# Mutating a minibinder against a DinB family protein

Our target was a DinB family protein from a Trueperaceae bacterium.

Target sequence: MDTLPDGYRYRGARALVILHERHMRHFLRIWHDADAADIALPETPDEDYASRAALLRHVLRAAGRYLVWTSEQLGLPDPAIEEPPEAEAIAEGADAYLEHVLERWRTPLADVPEERFGDRTYPVWGVSSTIEGVLEHAVVHPLRHTFQLEELLADRLT

Starting minibinder: MTNEELIKEIRKISRKILREGDSMSDEEIRALVKKANELIKKIDYSDKEASFNAGFAVASLAYYRELLAELFFEFFRIIYEKEKEVWGW

In silico complex, binder last:
């Protein structure tokens, strides 16, 4: 259900916020399925895949970081997103933490005019991107990890 | 075309759909997204900046039109598979 305010100046930003919420909620459901199935992640040098808990924390923390970064570049108030629980506690705390993050996402971008989303590029995490590019990345980031977990779940059944 | 040029063209398609999509037929939208799909296949995903900025531009429209939601999953599946080839998991 869509609970965002109607008064977004840029309808593209409203759509990105709605999609971000949908993809984050979907990721969390798939993560719980993978955790209940005791799915092993592939061994890689990337510590974000060190455990299912590490992956969950990575995805949840990233969701907050996209908004914090965006707010800073746009000169908006800090969205006051708390650090996620540590990996040892993340499975139990994830549902509540996601609700906190999604609530903080609901309004900060509503009054930002369209031109601010694409008018310049910014250095961000070793690359250069527009505000809209960062928000689009935020939308697909949980989806990428959902696809990864779905593949592992499907492979388990074969 | 360079990665920068490819991304710029993809964003032009997205802007057109965002601004004019309410007055477009499903057939017109499918044609624009098909063009965007061809452009994202040409991106060199080993370029981290290009990978970060690739092809997500139509995502913002998925909420407003169910056709775009379907096309977005197909679009992102292409990007996902190419990124996996380059970066692995």
């Amino acid at each position: 259900m869509d609970t965002l305010p109607d008064g977004y100046r840029y309808r593209g930003a409203r759509a990105l916020v709605i999609l971000h919420e949908r993809h984050m909620r979907h990721f969390l459901r798939i993560w719980h399925d993978a955790d209940a199935a005791d799915i092993a992640l592939p061994e890689t040098p990337d510590e974000d895949y060190a455990s299912r808990a590490a992956l969950l924390r990575h995805v949840l923390r990233a969701a907050g970081r996209y908004l914090v970064w965006t707010s800073e570049q746009l000169g908006l108030p800090d969205p006051a997103i708390e650090e996620p629980p540590e990996a040892e506690a993340i499975a139990e705390g994830a549902d509540a933490y996601l609700e906190h993050v999604l609530e903080r996402w609901r309004t900060p971008l509503a009054d930002v005019p369209e031109e601010r989303f694409g008018d310049r590029t910014y250095p961000v995490w070793g690359v250069s991107s527009t505000i809209e590019g960062v928000l689009e990345h935020a939308v697909v980031h949980p989806l990428r990890h959902t696809f990864q977990l779905e593949e592992l779940l499907a492979d388990r059944l074969t | 075309m360079t990665n920068e040029e490819l991304i710029k063209e993809i964003r032009k398609i997205s802007r057109k759909i965002l601004r004019e999509g309410d007055s477009m037929s499903d057939e017109e939208i499918r044609a624009l997204v098909k063009k965007a799909n061809e452009l994202i296949k040409k991106i060199d995903y080993s370029d981290k900046e290009a990978s970060f900025n690739a092809g997500f531009a139509v995502a913002s429209l998925a909420y407003y039109r169910e056709l775009l939601a379907e096309l977005f999953f197909e679009f992102f599946r292409i990007i996902y598979e190419k990124e996996k080839e380059v970066w692995g998991w």

Every structure and binding outcome here came from computational prediction, and none was measured.

## Step 1: Position 77

We began in the binder's fifth helix with R to L at position 77, where the arginine lay against the target's F147. The mutation was predicted to be neutral. Leucine kept that contact, suggesting that a hydrocarbon surface was enough here. The starting design remained our reference, the best design so far.

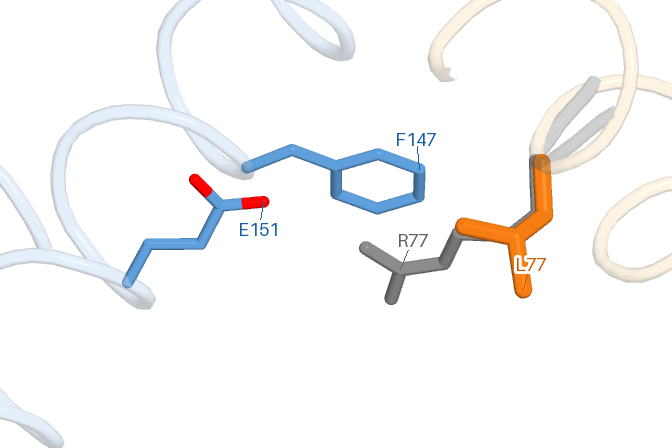
R to L at position 77 near the target's F147 and E151, with the old side chain gray, the new one orange and target residues blue. Only one of the repeated predictions is pictured each time, with dashes for its possible hydrogen bonds; only those that persist from model to model count as bonds in the text.

## Step 2: Positions 58 and 83

Next came V to L at position 58, in helix 4, and E to Q at position 83, in helix 5. V58 had no consistent target contact, while E83 formed a salt bridge with the target's R144.

Predicted binding was stronger, and this design became the reference. L58 still made no lasting contact, and Q83 only grazed R144. Elsewhere, the binder's F52 gained a backbone hydrogen bond with the target's H137. The fit may have shifted subtly, but we could not credit either mutation alone.

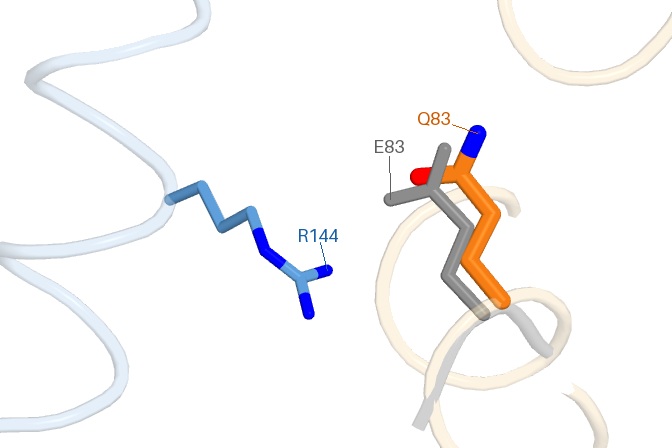
E to Q at position 83, with the target's R144.

## Step 3: Positions 48 and 80

This step paired K to R at position 48, in helix 3, with Y to G at position 80, in helix 5. K48 just brushed the target's V127. Y80 rested against the target's R144, F147, Q148 and E151, and hydrogen-bonded to E151.

The pair was predicted to impair binding severely, so we kept the reference. R48 contacted V127 and hydrogen-bonded to the target's W125 backbone, but G80 lost the tyrosine's contacts. Removing the ring, and putting flexible glycine in a helix, probably outweighed any gain.

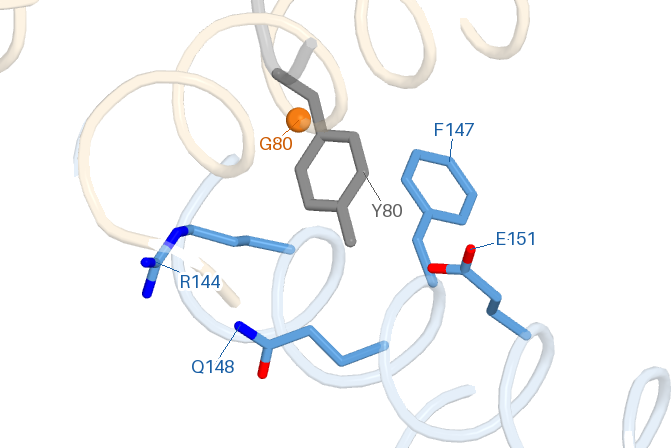
Y to G at position 80, with the target's R144, F147, Q148 and E151.

## Step 4: Positions 52 and 72

Here we had F to W at both position 52, in helix 3, and position 72, in helix 5. F52 nestled among the target's V124, W125, V127, S129, V134 and H137, while F72 touched its V140.

Predicted affinity was lower, and neither mutation was kept. W72 additionally reached the target's H23 and L143. W52 hydrogen-bonded to S129 but lost V124 and the backbone hydrogen bond with H137, and the binder's N53 let go of S129. Perhaps the larger ring crowded this pocket, though either tryptophan could have been responsible.

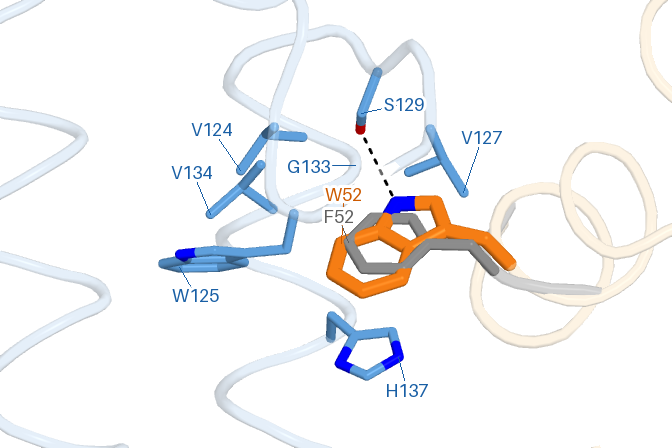
F to W at position 52, among the target's V124, W125, V127, S129, V134 and H137.

## Step 5: Positions 59 and 88

We then took A to K at position 59, in helix 4, with G to D at position 88, in the terminal loop. A59 lightly touched the target's L16, L19, E136 and V139, and G88 made a backbone hydrogen bond with its R144.

The combination was predicted to be deleterious and was dropped. K59 formed salt bridges with the target's E132 and E136, yet the binder's F56 lost contact with E136 and H137, and D88 lost the bond to R144. The long lysine may have displaced its neighbours, or the loop may have needed glycine's flexibility.

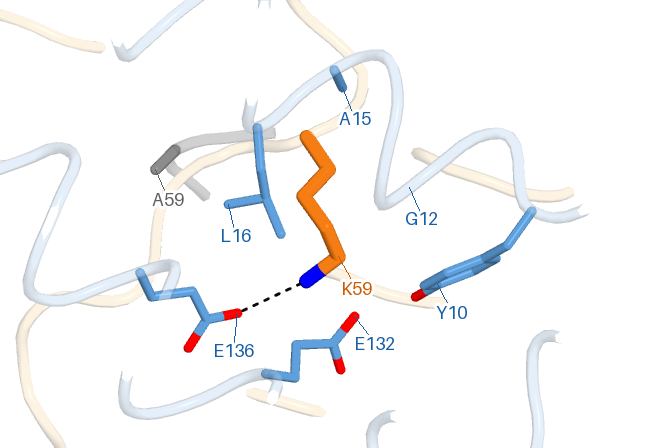
A to K at position 59, with the old binder overlaid on the new pose near the target's E132 and E136.

## Step 6: Position 49

Back in helix 3, the mutation was E to P at position 49. The glutamate lay along the target's V127 and S128 and hydrogen-bonded to the S128 backbone.

Predicted binding was weaker, so the reference stood. Proline only skimmed V127. It has no polar side-chain group to offer a backbone, and the lost hydrogen bond was a likely cost.

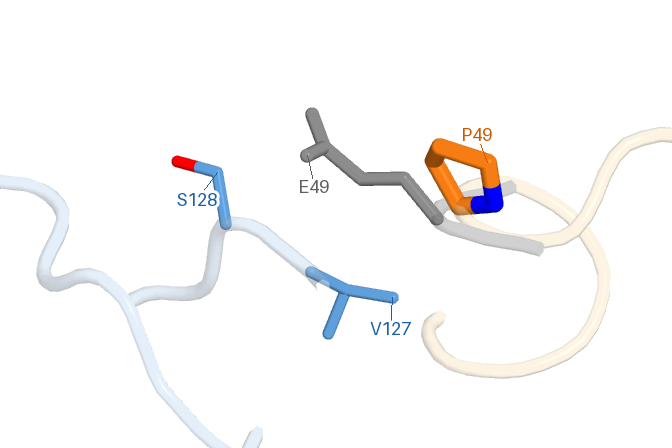
E to P at position 49, with the target's V127 and S128.

## Step 7: Positions 11 and 49

Now E to M at position 49 came with R to N at position 11, in helix 1. E49 again started out bonded to the target's S128, and the binder's R11 formed salt bridges with the target's E132 and E136.

These mutations were predicted to impair binding and were discarded. The short, uncharged N11 held neither glutamate. M49 kept V127 but, like proline, lost S128. Either loss of polar contact could have explained the result.

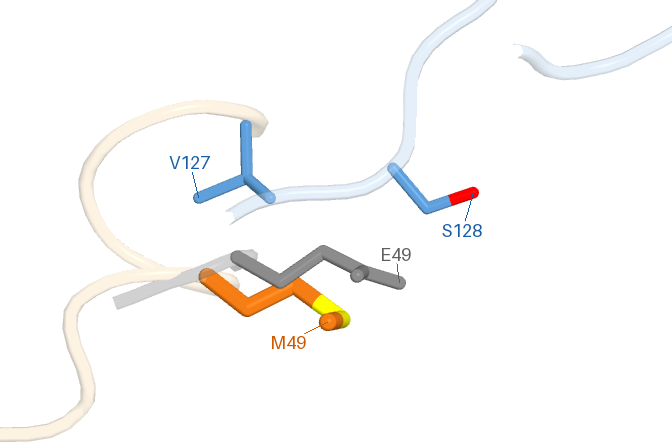
E to M at position 49, with the target's V127 and S128.

## Step 8: Position 81

In helix 5, E to K at position 81 replaced a glutamate that sat near the like-charged E151 of the target. Predicted affinity was essentially unchanged, as was our reference.

K81 found no stable partner, and the binder's R77 lost a salt bridge to E151 that it had acquired in step 2. Either the repulsion was minor, or this loss offset its relief.

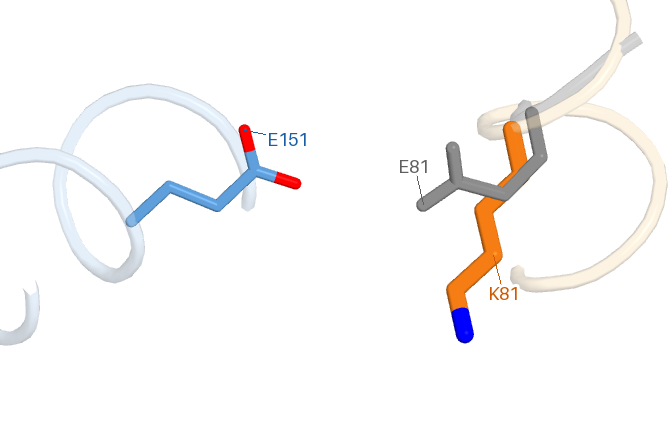
E to K at position 81, with the target's E151.

## Step 9: Position 64

In helix 4 we turned to Y to F at position 64. The tyrosine lay against the target's R11 and A15 and hydrogen-bonded to the backbone of that arginine.

The mutation was predicted to be beneficial, giving us a new reference. F64 retained both packing contacts without the hydrogen bond, and the binder's A59 settled against the target's E136. Possibly the hydroxyl's bond had not repaid the cost of taking it out of water.

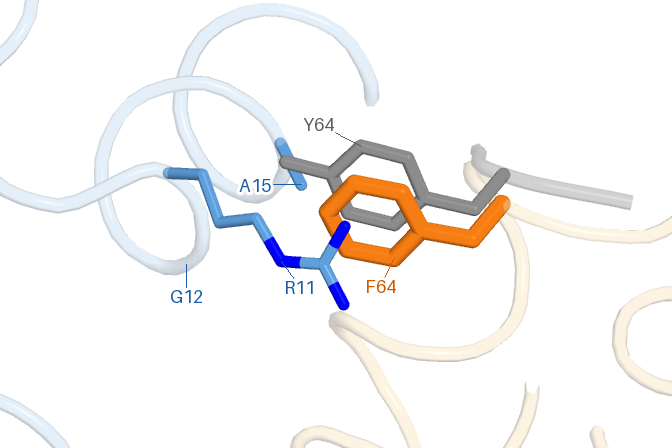
Y to F at position 64, with the target's R11, G12 and A15.

## Step 10: Positions 52 and 59

This step combined F to A at position 52 with A to H at position 59. F52 filled the target pocket around W125, V134 and H137, and A59 touched the target's E136.

Predicted binding was far weaker, and we retained the reference. H59 still touched E136, but A52 reached only the target's V127. The emptied pocket was the likeliest cause, although the histidine may have contributed.

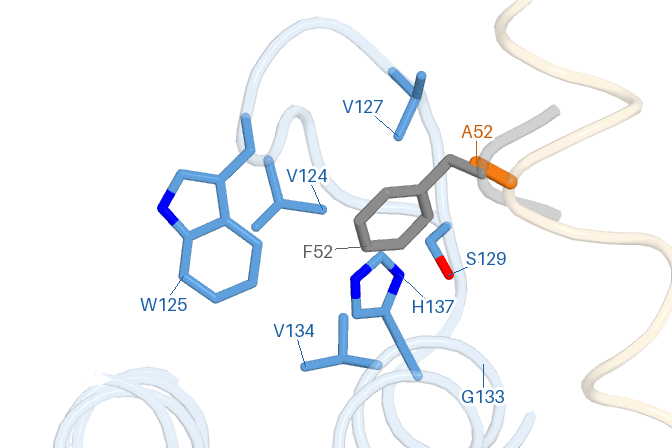
F to A at position 52, among the target's V124, W125, V127, S129, V134 and H137.

## Step 11: Position 76

With F to L at position 76, we changed a helix 5 ring that rested on the target's V140, L143, R144 and F147. Predicted affinity fell, and phenylalanine stayed.

L76 preserved the hydrophobic partners but no longer reached R144. A broad, flat ring apparently covered this surface better, perhaps helped by aromatic attraction to the arginine.

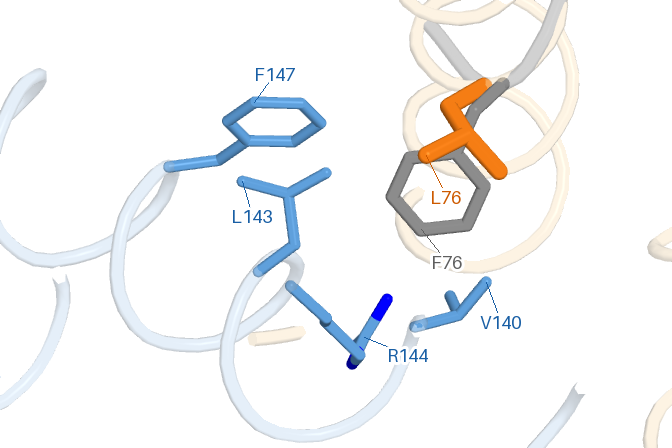
F to L at position 76, with the target's V140, L143, R144 and F147.

## Step 12: Position 59

Then came A to I at position 59 by itself, where the alanine touched the target's E136. It was predicted to be deleterious and was not carried forward.

I59 added contacts with the target's V139 and V140, while the binder's F52 slipped away from V124. Together with the lysine and histidine designs, this suggested limited room here, though only isoleucine was tested alone.

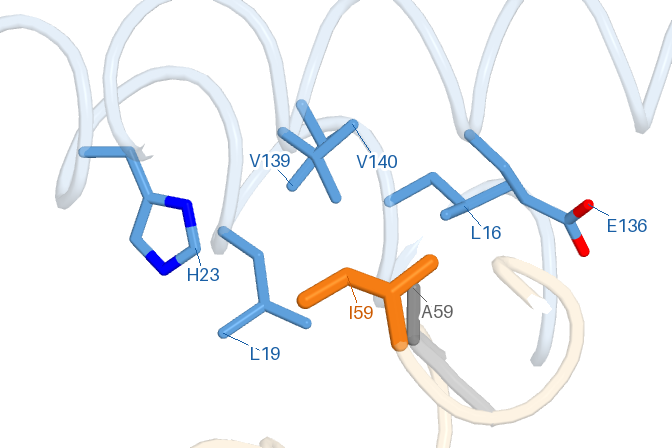
A to I at position 59, with the target's L16, L19, E136, V139 and V140.

## Step 13: Position 80

The mutation Y to E at position 80 replaced the tyrosine spanning the target's R144, F147, Q148 and E151. Predicted affinity was much lower, so the reference held.

E80 touched only R144, and its charge may have been unwelcome near E151. Glycine had also given up this packing, so the common explanation was probably the missing tyrosine's broad contact and hydrogen bond.

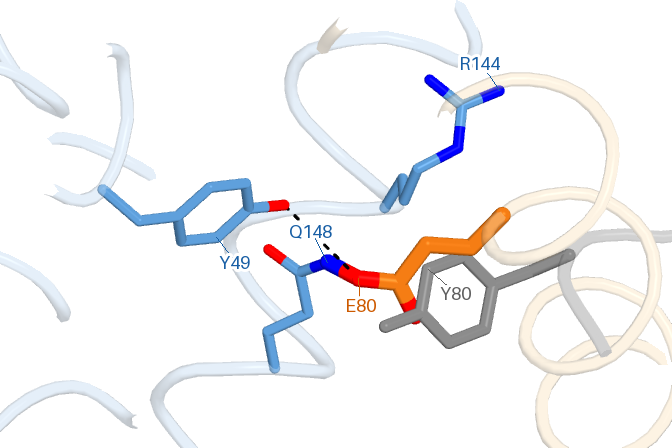
Y to E at position 80, with the old binder overlaid on the new pose near the target's Y49, R144 and Q148.

## Step 14: Position 77

We revisited helix 5 with R to K at position 77. The arginine lay on the target's F147 and formed a salt bridge with its E151.

The mutation was predicted to be neutral, and the reference did not change. K77 kept F147 without the salt bridge. As with leucine, nonpolar contact seemed sufficient.

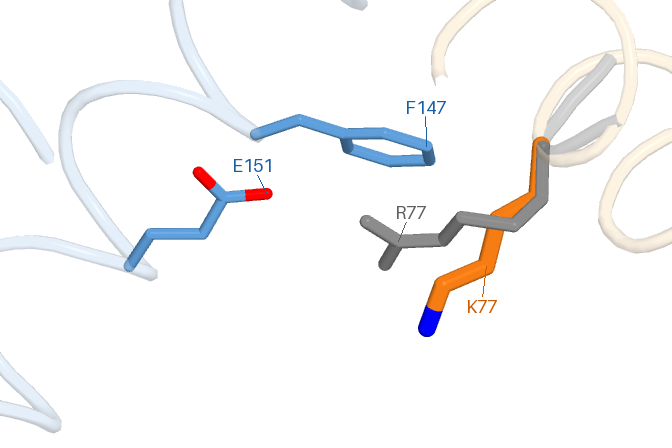
R to K at position 77, with the target's F147 and E151.

## Step 15: Position 18

In helix 1, L to I at position 18 altered a residue that leaned on the target's Y10 and made a backbone hydrogen bond with its R11.

Predicted binding was much weaker, and leucine stayed. I18 made only glancing contact with either residue, and the binder's R19 lost its salt bridge to the target's E114. Isoleucine branches closer to the backbone, which may have spoiled the fit despite its equal size.

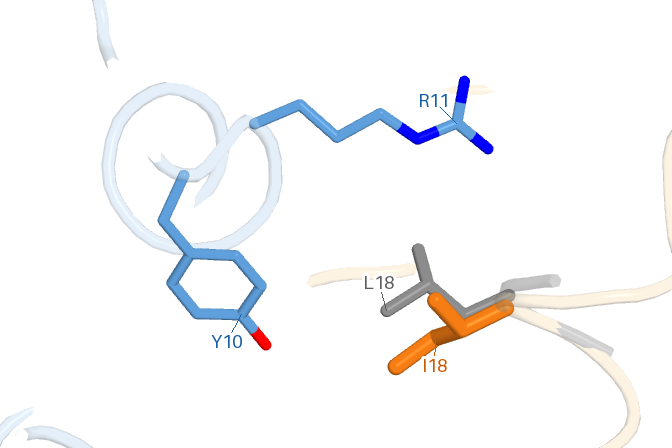
L to I at position 18, with the target's Y10 and R11.

## What the predictions favored

The best design came from step 9 and carried V to L at position 58, Y to F at position 64 and E to Q at position 83. Its predicted binding was far stronger than the starting design's, and its interface was modelled with confidence.

Final sequence: MTNEELIKEIRKISRKILREGDSMSDEEIRALVKKANELIKKIDYSDKEASFNAGFALASLAYFRELLAELFFEFFRIIYEKQKEVWGW

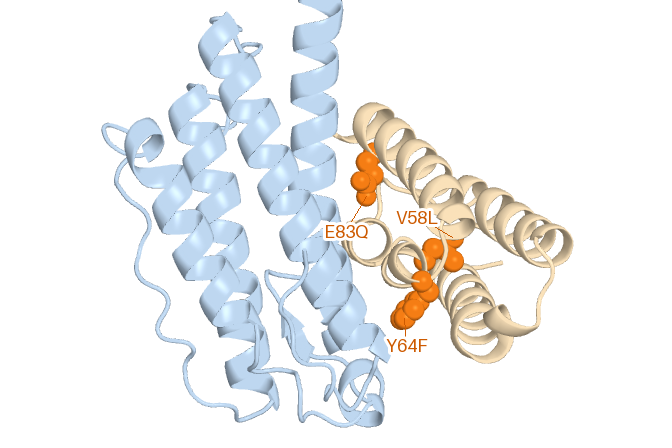
The final complex, with the target pale blue, the binder pale orange and side chains that differ from the start as orange spheres.

The predictions favored aromatic binder residues on the target's helical surface: Y80 across R144 to E151, F76 over V140 to F147, and F64, without a hydroxyl, against R11 and A15. They also favored leucine at binder position 18 beside the target's Y10, small alanine at 59, and glutamate at 49 for the target's S128 backbone. Paired mutations gave less certain support to F52 in the pocket around the target's W125 and H137, and to binder R11 facing the target's acidic E132 and E136. Positions 77 and 81 tolerated the substitutions tried.

The changes to avoid, by these predictions, were removing the ring at 76 or 80, adding bulk at 59, putting isoleucine at 18, losing the hydrogen bond at 49 and, probably, resizing F52. Overall, they favored side chains that fitted the surface over ones that merely added contacts.